# Nanobody design against a DUF3783 domain-containing protein

The target is a DUF3783 domain-containing protein from Eubacteriales.

Target sequence: MKETVLLFNIPLRESRLKIGKALLPLNVTVKAVESKYYMESIGYLAGYKEMPAAGGTYDGNELEGEMIVMAGIHSAKVDLVLAALRKAGIPKSCLKAILTDTNRFWSAPRLYEELKKEHDTMSGI

Starting nanobody, numbered sequentially along the chain: QVQLVESGGGLVQAGGSLRLSCAASGSISSIYDMGWYRQAPGKQRDFLAVIDNGGSTDYADSVKGRFTISRDNAKNTAYLQMNSLKVEDTAVYYCAARLIYLLDPYYWGQGTQVTVSS

Computed backbone of the complex, before any changes:
């Protein structure tokens, strides 16, 4: 599995280029996911060969905010990726997740809602 | 939401071995990786080892071959086996955990003292 960073709802090309440039030294693949593919599982989007395509086109609402998913990235490198994202202008408030054996089956809207729920719970303490 | 408790520290002779334990409790289903760090007086906290929930590990060069991290998922406990200890390994050793959701910094344990005598 190649180390991959998935970008969701980061519409400005300039922002995506800054992210790509910041992550280049870390030798990770950066993939911007178009909203028409939001029906697909995150695992499929990350390139997991065993994950089937759902097919069809997503025509629902865009995510309410930005989301970034890290797939197959070694634990020792995660902090470097986070630092590079901040250097590229991604705020700490941007929802971010690691792809797991559980959430790889989820769609981007589903994952976003779970991340938002966790964020709101932790912030509401 | 996650509590980490280290144990197993103490005084040990140079060349000896020690095994540290870190028990996690609380919202443990969100833990992605667990790691060990150490801090000697007047120095920055140094990374030693990390293990993810699938068992993949990484080590600092300074401890490769001497330290081994492992994890018992049934007990939600990470271990650090430290062999061939040197006086310069003397430090407070901290357990850390990172959540699947990367919104917060590491959760940290209280630390356990390891003292290596010559």
């Amino acid at each position: 599995m190649k180390e991959t960073v998935l970008l969701f709802n980061i519409p400005l090309r300039e922002s995506r280029l800054k992210i790509g440039k910041a992550l280049l030294p870390l030798n990770v693949t950066v993939k911007a996911v178009e909203s028409k593919y939001y029906m697909e599982s995150i695992g499929y989007l990350a390139g997991y060969k065993e994950m089937p395509a759902a097919g069809g086109t997503y025509d629902g609402n865009e995510l309410e905010g930005e989301m970034i998913v890290m797939a197959g990235i070694h634990s020792a490198k995660v902090d470097l990726v986070l630092a590079a994202l901040r250097k590229a202008g991604i705020p700490k408030s941007c929802l971010k997740a690691i792809l797991t054996d559980t959430n790889r089956f989820w769609s981007a809207p589903r994952l976003y809602e779970e991340l938002k729920k966790e964020h709101d719970t932790m912030s509401g303490i | 939401q996650v509590q980490l408790v280290e144990s197993g520290g103490g005084l040990v002779q140079a060349g000896g071995s020690l095994r540290l334990s870190c028990a996690a409790s609380g919202s443990i289903s969100s833990i992605y990786d667990m790691g060990w760090y150490r801090q000697a007086p007047g120095k920055q906290r140094d990374f030693l080892a990390v293990i993810d929930n699938g068992g993949s590990t990484d080590y600092a060069d300074s401890v490769k071959g001497r330290f081994t991290i492992s994890r018992d998922n049934a007990k939600n406990t990470a271990y650090l086996q430290m062999n061939s200890l040197k006086v310069e390994d003397t430090a407070v050793y901290y357990c850390a955990a990172r959540l699947i959701y990367l919104l917060d910094p590491y959760y940290w344990g209280q630390g356990t003292q390891v003292t290596v005598s010559s």

All structures and binding effects here are computed predictions, and none has been measured.

## 1. Y32A and L99V

Y32A with L99V probably impairs binding in the model. Both edits shrink binder side chains, in CDR1 and CDR3 respectively. Neither the start nor the mutant docks convincingly, so contacts cannot explain the difference. The start remains the baseline.

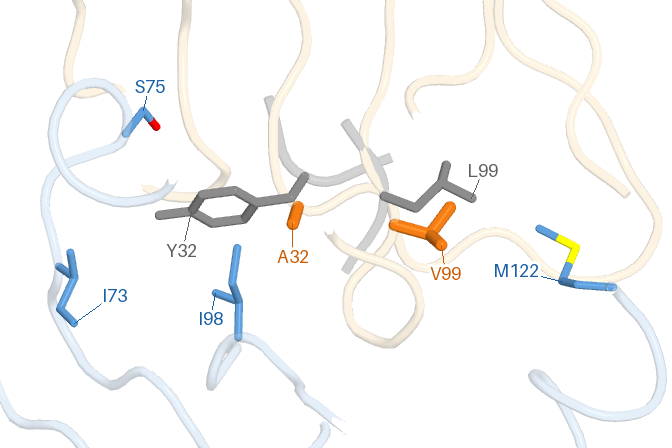
Y32A and L99V with target Ile73, Ser75, Ile98 and Met122, showing old side chains in gray, new ones in orange and the target in blue. These views use one predicted model apiece and draw its polar contacts as dashes; only those that persist from model to model count as bonds in the text.

## 2. L103H and D104N

L103H with D104N appears beneficial to predicted binding, and the mutant becomes the baseline. A credible pose emerges, with CDR3's His103 against target Leu95 and His119, and its Asn104 against target Met122. Removing a negative charge may ease the approach to that nonpolar methionine, though either edit could be responsible.

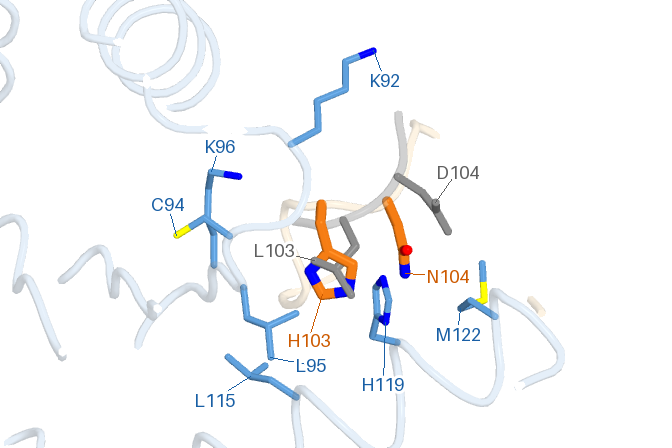
L103H and D104N with target Leu95, His119 and Met122.

## 3. I100V and L102H

For I100V with L102H, the predicted call is sharply reduced binding. The mutant has no reliable pose and is dropped. In the baseline, binder Ile100 and Leu102 form backbone hydrogen bonds with target strand residues Ile98 and Lys96. Leu102 also fills a hydrophobic patch that includes target Met70, Val78, Leu82 and Ile98. A polar histidine plausibly suits this patch less than valine suits position 100, but the edits are not separated.

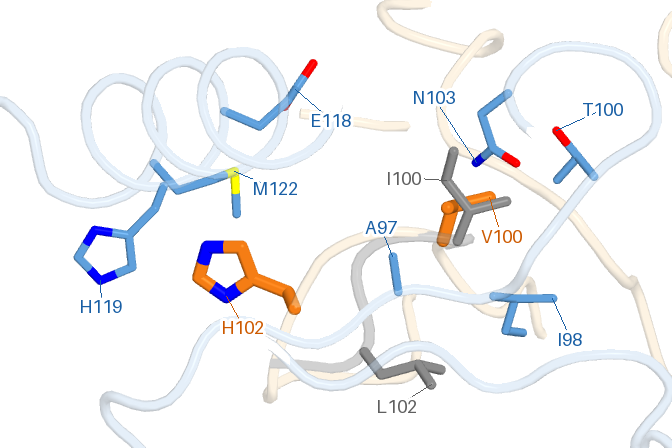
L102H and I100V laid onto the baseline pose, with target Ala97, Ile98 and Thr100.

## 4. Y32K and R98T

Y32K with R98T in the binder is expected to lower affinity greatly, so the baseline stays. Binder Tyr32 normally rests on target Ile98. Binder Arg98, in CDR3, grips a target helix through a salt bridge to Asp79, a hydrogen bond to the Ser75 backbone and packing on Val78. Threonine lacks that reach and charge, while lysine puts a charge where an aromatic ring sat. Either could explain why the pose becomes uncertain.

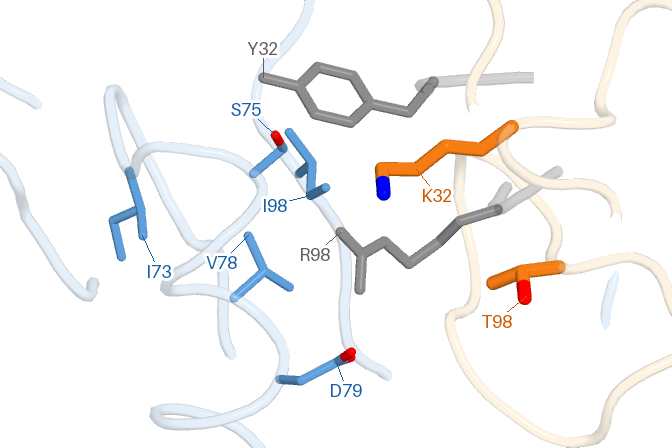
R98T and Y32K with target Ser75, Val78, Asp79 and Ile98.

## 5. D52N and L102R

D52N with L102R probably impairs modelled binding severely, and neither is kept. No dependable pose remains. Binder Asp52, in CDR2, only grazes target Ser75, so suspicion falls on Leu102. Like histidine, arginine would bring a polar group into the hydrophobic patch around target Met70 and Leu82.

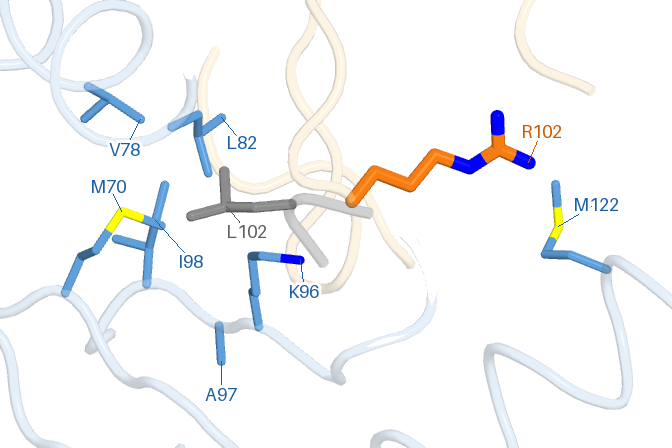
L102R with target Met70, Val78, Leu82 and Ile98.

## 6. L99I and Y101F

L99I with Y101F appears detrimental to predicted binding, and the baseline stands. Binder Leu99 only brushes target Ile98, while binder Tyr101 lies against Leu115 and Glu118 on a target helix. The mutant cannot be placed reliably. Losing the tyrosine hydroxyl or adding a branch near the backbone at 99 may matter, but the contacts do not settle it.

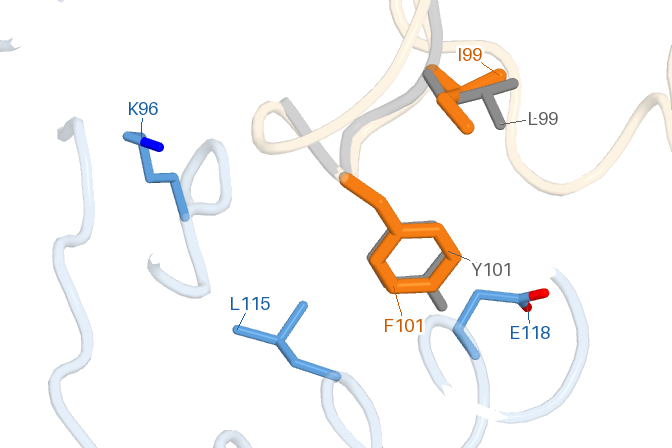
Y101F and L99I with target Lys96, Leu115 and Glu118.

## 7. I100V and N104Q

For I100V with N104Q, the predicted call is enhanced binding, making this the baseline. Binder Val100 keeps the backbone bond to target Ile98 and the packing on target Thr100. The longer Gln104 still touches target Met122 and now also packs against and hydrogen-bonds to target Glu118, a plausible source of the gain. Binder His103 adds a hydrogen bond to the target's Lys96 backbone. Valine's acceptance here points to L102H as the problem in mutant 3.

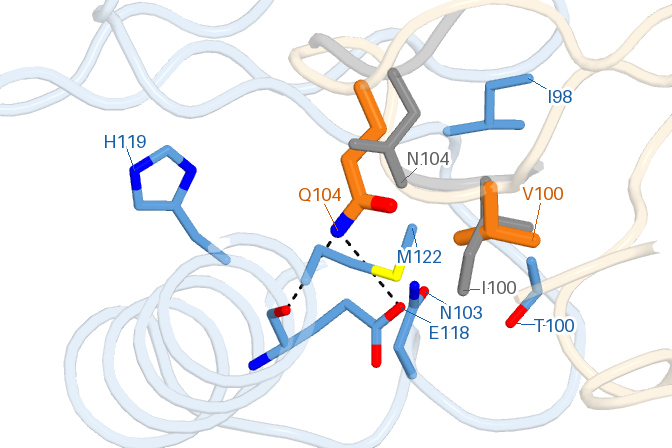
I100V and N104Q with target Ile98, Thr100, Glu118 and Met122.

## 8. L99R and H103P

L99R with H103P in the binder is expected to raise affinity, and both carry forward. The pose shifts. Residue 103 leaves target Leu95, Leu115 and His119 and gives up its hydrogen bond, packing instead on target Met70, Leu82, Lys96 and Ile98. Proline thus takes over much of the patch from binder Leu102, and its nonpolar ring may also stiffen the loop.

Binder Arg99 packs on target Met122, whereas leucine only skimmed target Ile98 and Glu118. Binder Tyr101 gains target Ala97 and Leu111, and binder Asp33 gains target Ser75. With so much moving, neither edit can take sole credit.

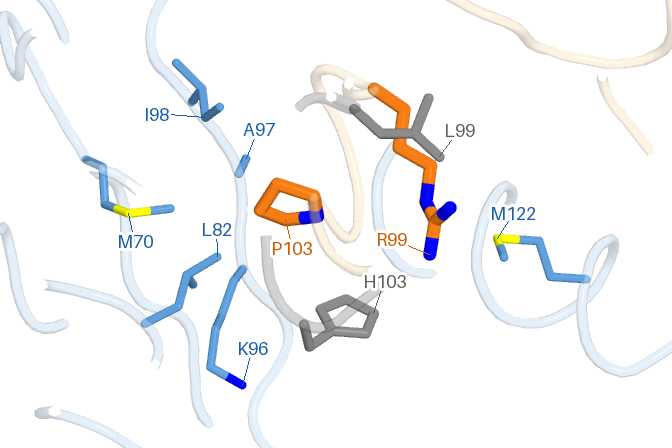
H103P and L99R, with the old binder laid onto the new pose beside target Met70, Leu82, Ile98 and Met122.

## 9. V100I and P105L

V100I with P105L probably improves modelled binding, giving a new baseline. The restored binder Ile100 makes the same contacts as valine. Leu105 lightly touches target Met122, where proline had no steady partner. Elsewhere, binder Arg99 gains a salt bridge to target Glu118, and binder Leu102 leaves target Leu95. The benefit may be indirect, through a loop adjustment that pairs those charges.

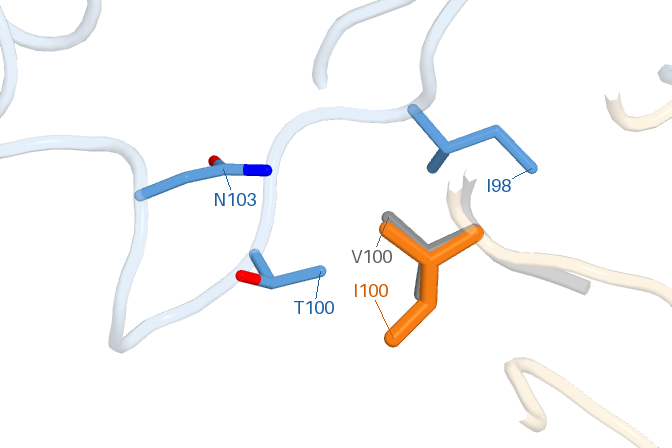
V100I with target Ile98, Thr100 and Asn103.

## 10. D33M and Q104N

D33M with Q104N appears highly detrimental to predicted binding and is set aside. The pose is no longer trustworthy. Binder Asp33, in CDR1, hydrogen-bonds to target Ser75, a role methionine fills poorly. Binder Gln104 by now only grazes target Leu82 and Lys96, so the lost hydrogen bond is the more visible explanation.

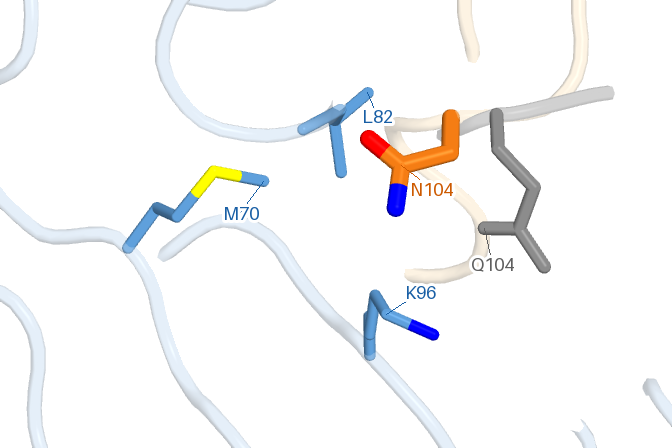
Q104N laid onto the baseline pose, with target Met70, Leu82 and Lys96.

## 11. I28T and D58E

For I28T with D58E, the predicted call is essentially unchanged binding, and the baseline is retained. Binder position 28 has no steady target contact with either side chain. Binder Glu58, in CDR2, keeps aspartate's charge and its packing on target Ala76, so the extra length seems tolerated.

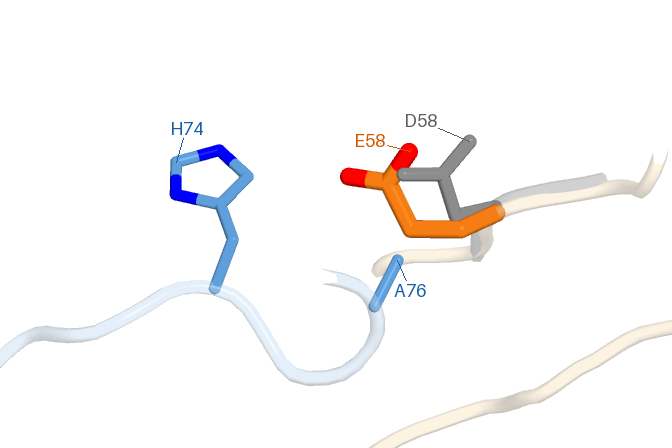
D58E with target His74 and Ala76.

## 12. P103M and Y106L

P103M with Y106L in the binder is expected to lower affinity substantially, and both are discarded. Met103 stays on the hydrophobic patch, losing target Leu82 but adding Ala97 and a backbone bond with Lys96. Leu106 lacks a hydroxyl and loses tyrosine's hydrogen bond to target Asp79. Binder Arg98 also loses its bond to target Ser75, and binder Leu102 leaves target Leu115. A looser grip on the Asp79 helix, a more flexible loop, or both may be the cause.

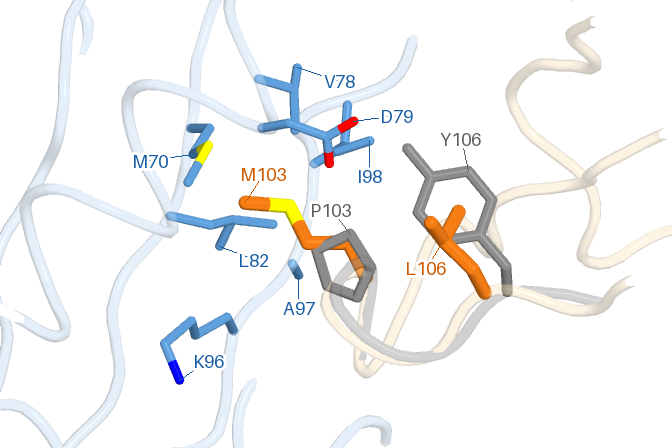
P103M and Y106L with target Met70, Asp79, Leu82 and Lys96.

## 13. D33M and D58E

D33M with D58E probably impairs modelled binding heavily, leaving the baseline in place. No convincing pose is found. Because D58E was tolerated in mutant 11, D33M is the likely cause, presumably through loss of the hydrogen bond to target Ser75.

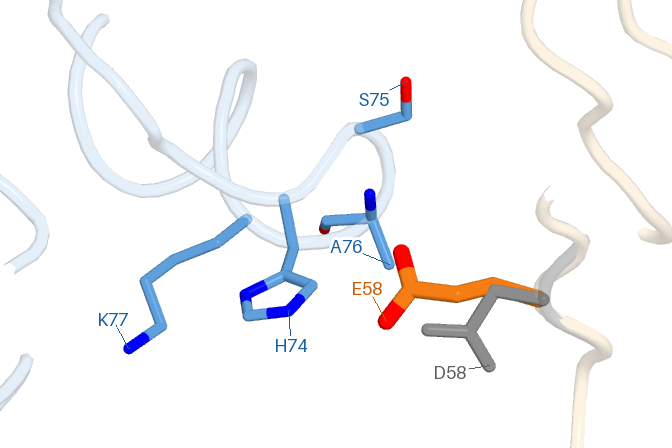
D58E laid onto the baseline pose, with target His74, Ser75, Ala76 and Lys77.

## 14. S29F and Q104N

S29F with Q104N appears strongly detrimental to predicted binding and is not adopted. Binder Ser29 has no steady target contact and binder Gln104 only marginal ones, so contacts do not explain the loss of a reliable pose. Phenylalanine might disturb CDR1. Q104N also features in mutant 10 and may be harmful in this pose, although an earlier baseline carried Asn104.

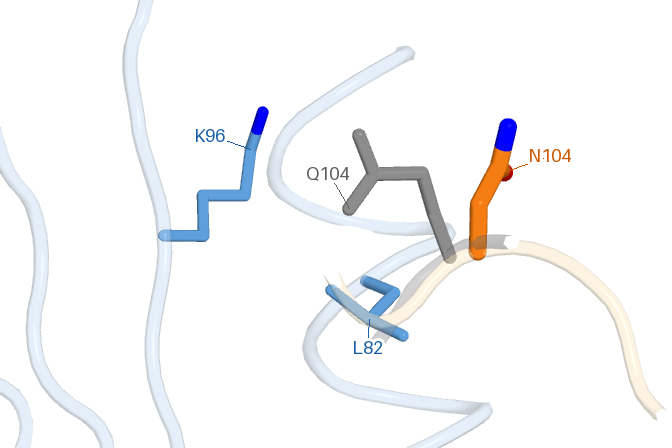
Q104N with target Leu82 and Lys96.

## 15. R98G and L105D

For R98G with L105D, the predicted call is greatly reduced binding, so the baseline holds. The mutant does not dock with confidence. Glycine removes the binder side chain that engages target Ser75, Val78 and Asp79, and aspartate puts a charge where leucine brushed target Met122. The arginine is probably the larger loss.

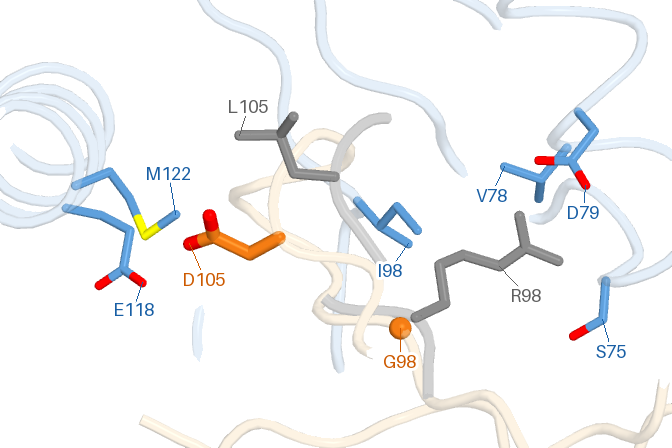
R98G and L105D laid onto the baseline pose, with target Ser75, Val78, Asp79 and Met122.

## 16. D58Y and R98L

D58Y with R98L in the binder is expected to lower affinity steeply, and neither is kept. The pose again becomes uncertain. Leucine cannot reproduce arginine's salt bridge to target Asp79 or its hydrogen bond to the Ser75 backbone, and tyrosine may crowd target Ala76. Every Arg98 replacement fares badly, though each comes with a second edit.

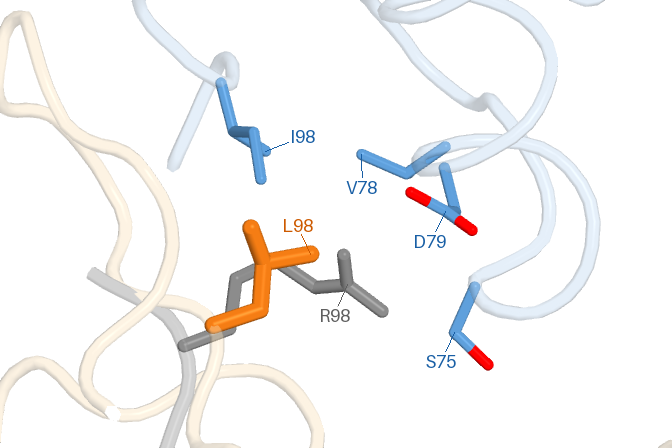
R98L with target Ser75, Val78, Asp79 and Ile98.

## The resulting design and what the target wants

Mutant 9 is the best design, with a confidently modelled interface and far better predicted binding than the start. Its net edits are L99R, L103P, D104Q and P105L.

Final sequence: QVQLVESGGGLVQAGGSLRLSCAASGSISSIYDMGWYRQAPGKQRDFLAVIDNGGSTDYADSVKGRFTISRDNAKNTAYLQMNSLKVEDTAVYYCAARRIYLPQLYYWGQGTQVTVSS

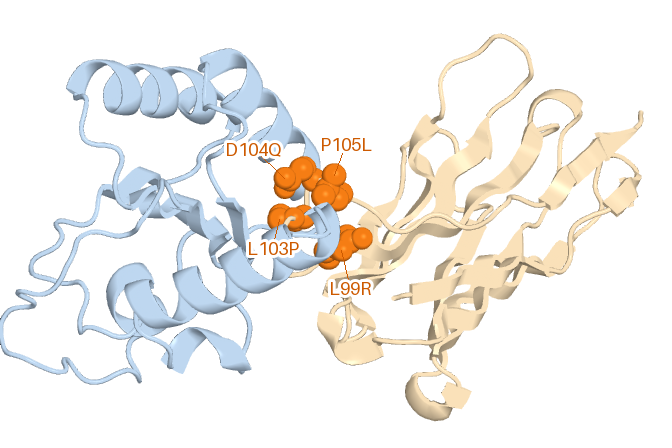
The whole final complex, with the target pale blue, the binder pale orange and side chains that differ from the start as orange spheres.

The predictions favor a CDR3 that pairs with the target's strand, using the backbones of binder residues 100 and 102 to bond with target Ile98 and Lys96. Isoleucine or valine serves at 100. The patch around target Met70, Leu82 and Ile98 favors nonpolar cover, supplied here by binder Pro103.

On one flank, target Ser75 and Asp79 favor polar partners: binder Asp33 for the serine, Tyr106 for the aspartate and Arg98 for both. On the other, binder Arg99 pairs with target Glu118, Tyr101 and Leu102 pack along the helix bearing target Leu115, and Tyr101 hydrogen-bonds to target Asn103. Binder Tyr32 adds packing on target Ile98.

With the caveat that all edits come in pairs, the predictions argue against replacing binder Arg98 or Asp33, putting polar residues at 102, or removing the hydroxyls at 101 and 106. Glutamine looks safer than asparagine at 104, while positions 28 and 58 seem to accept threonine and glutamate respectively.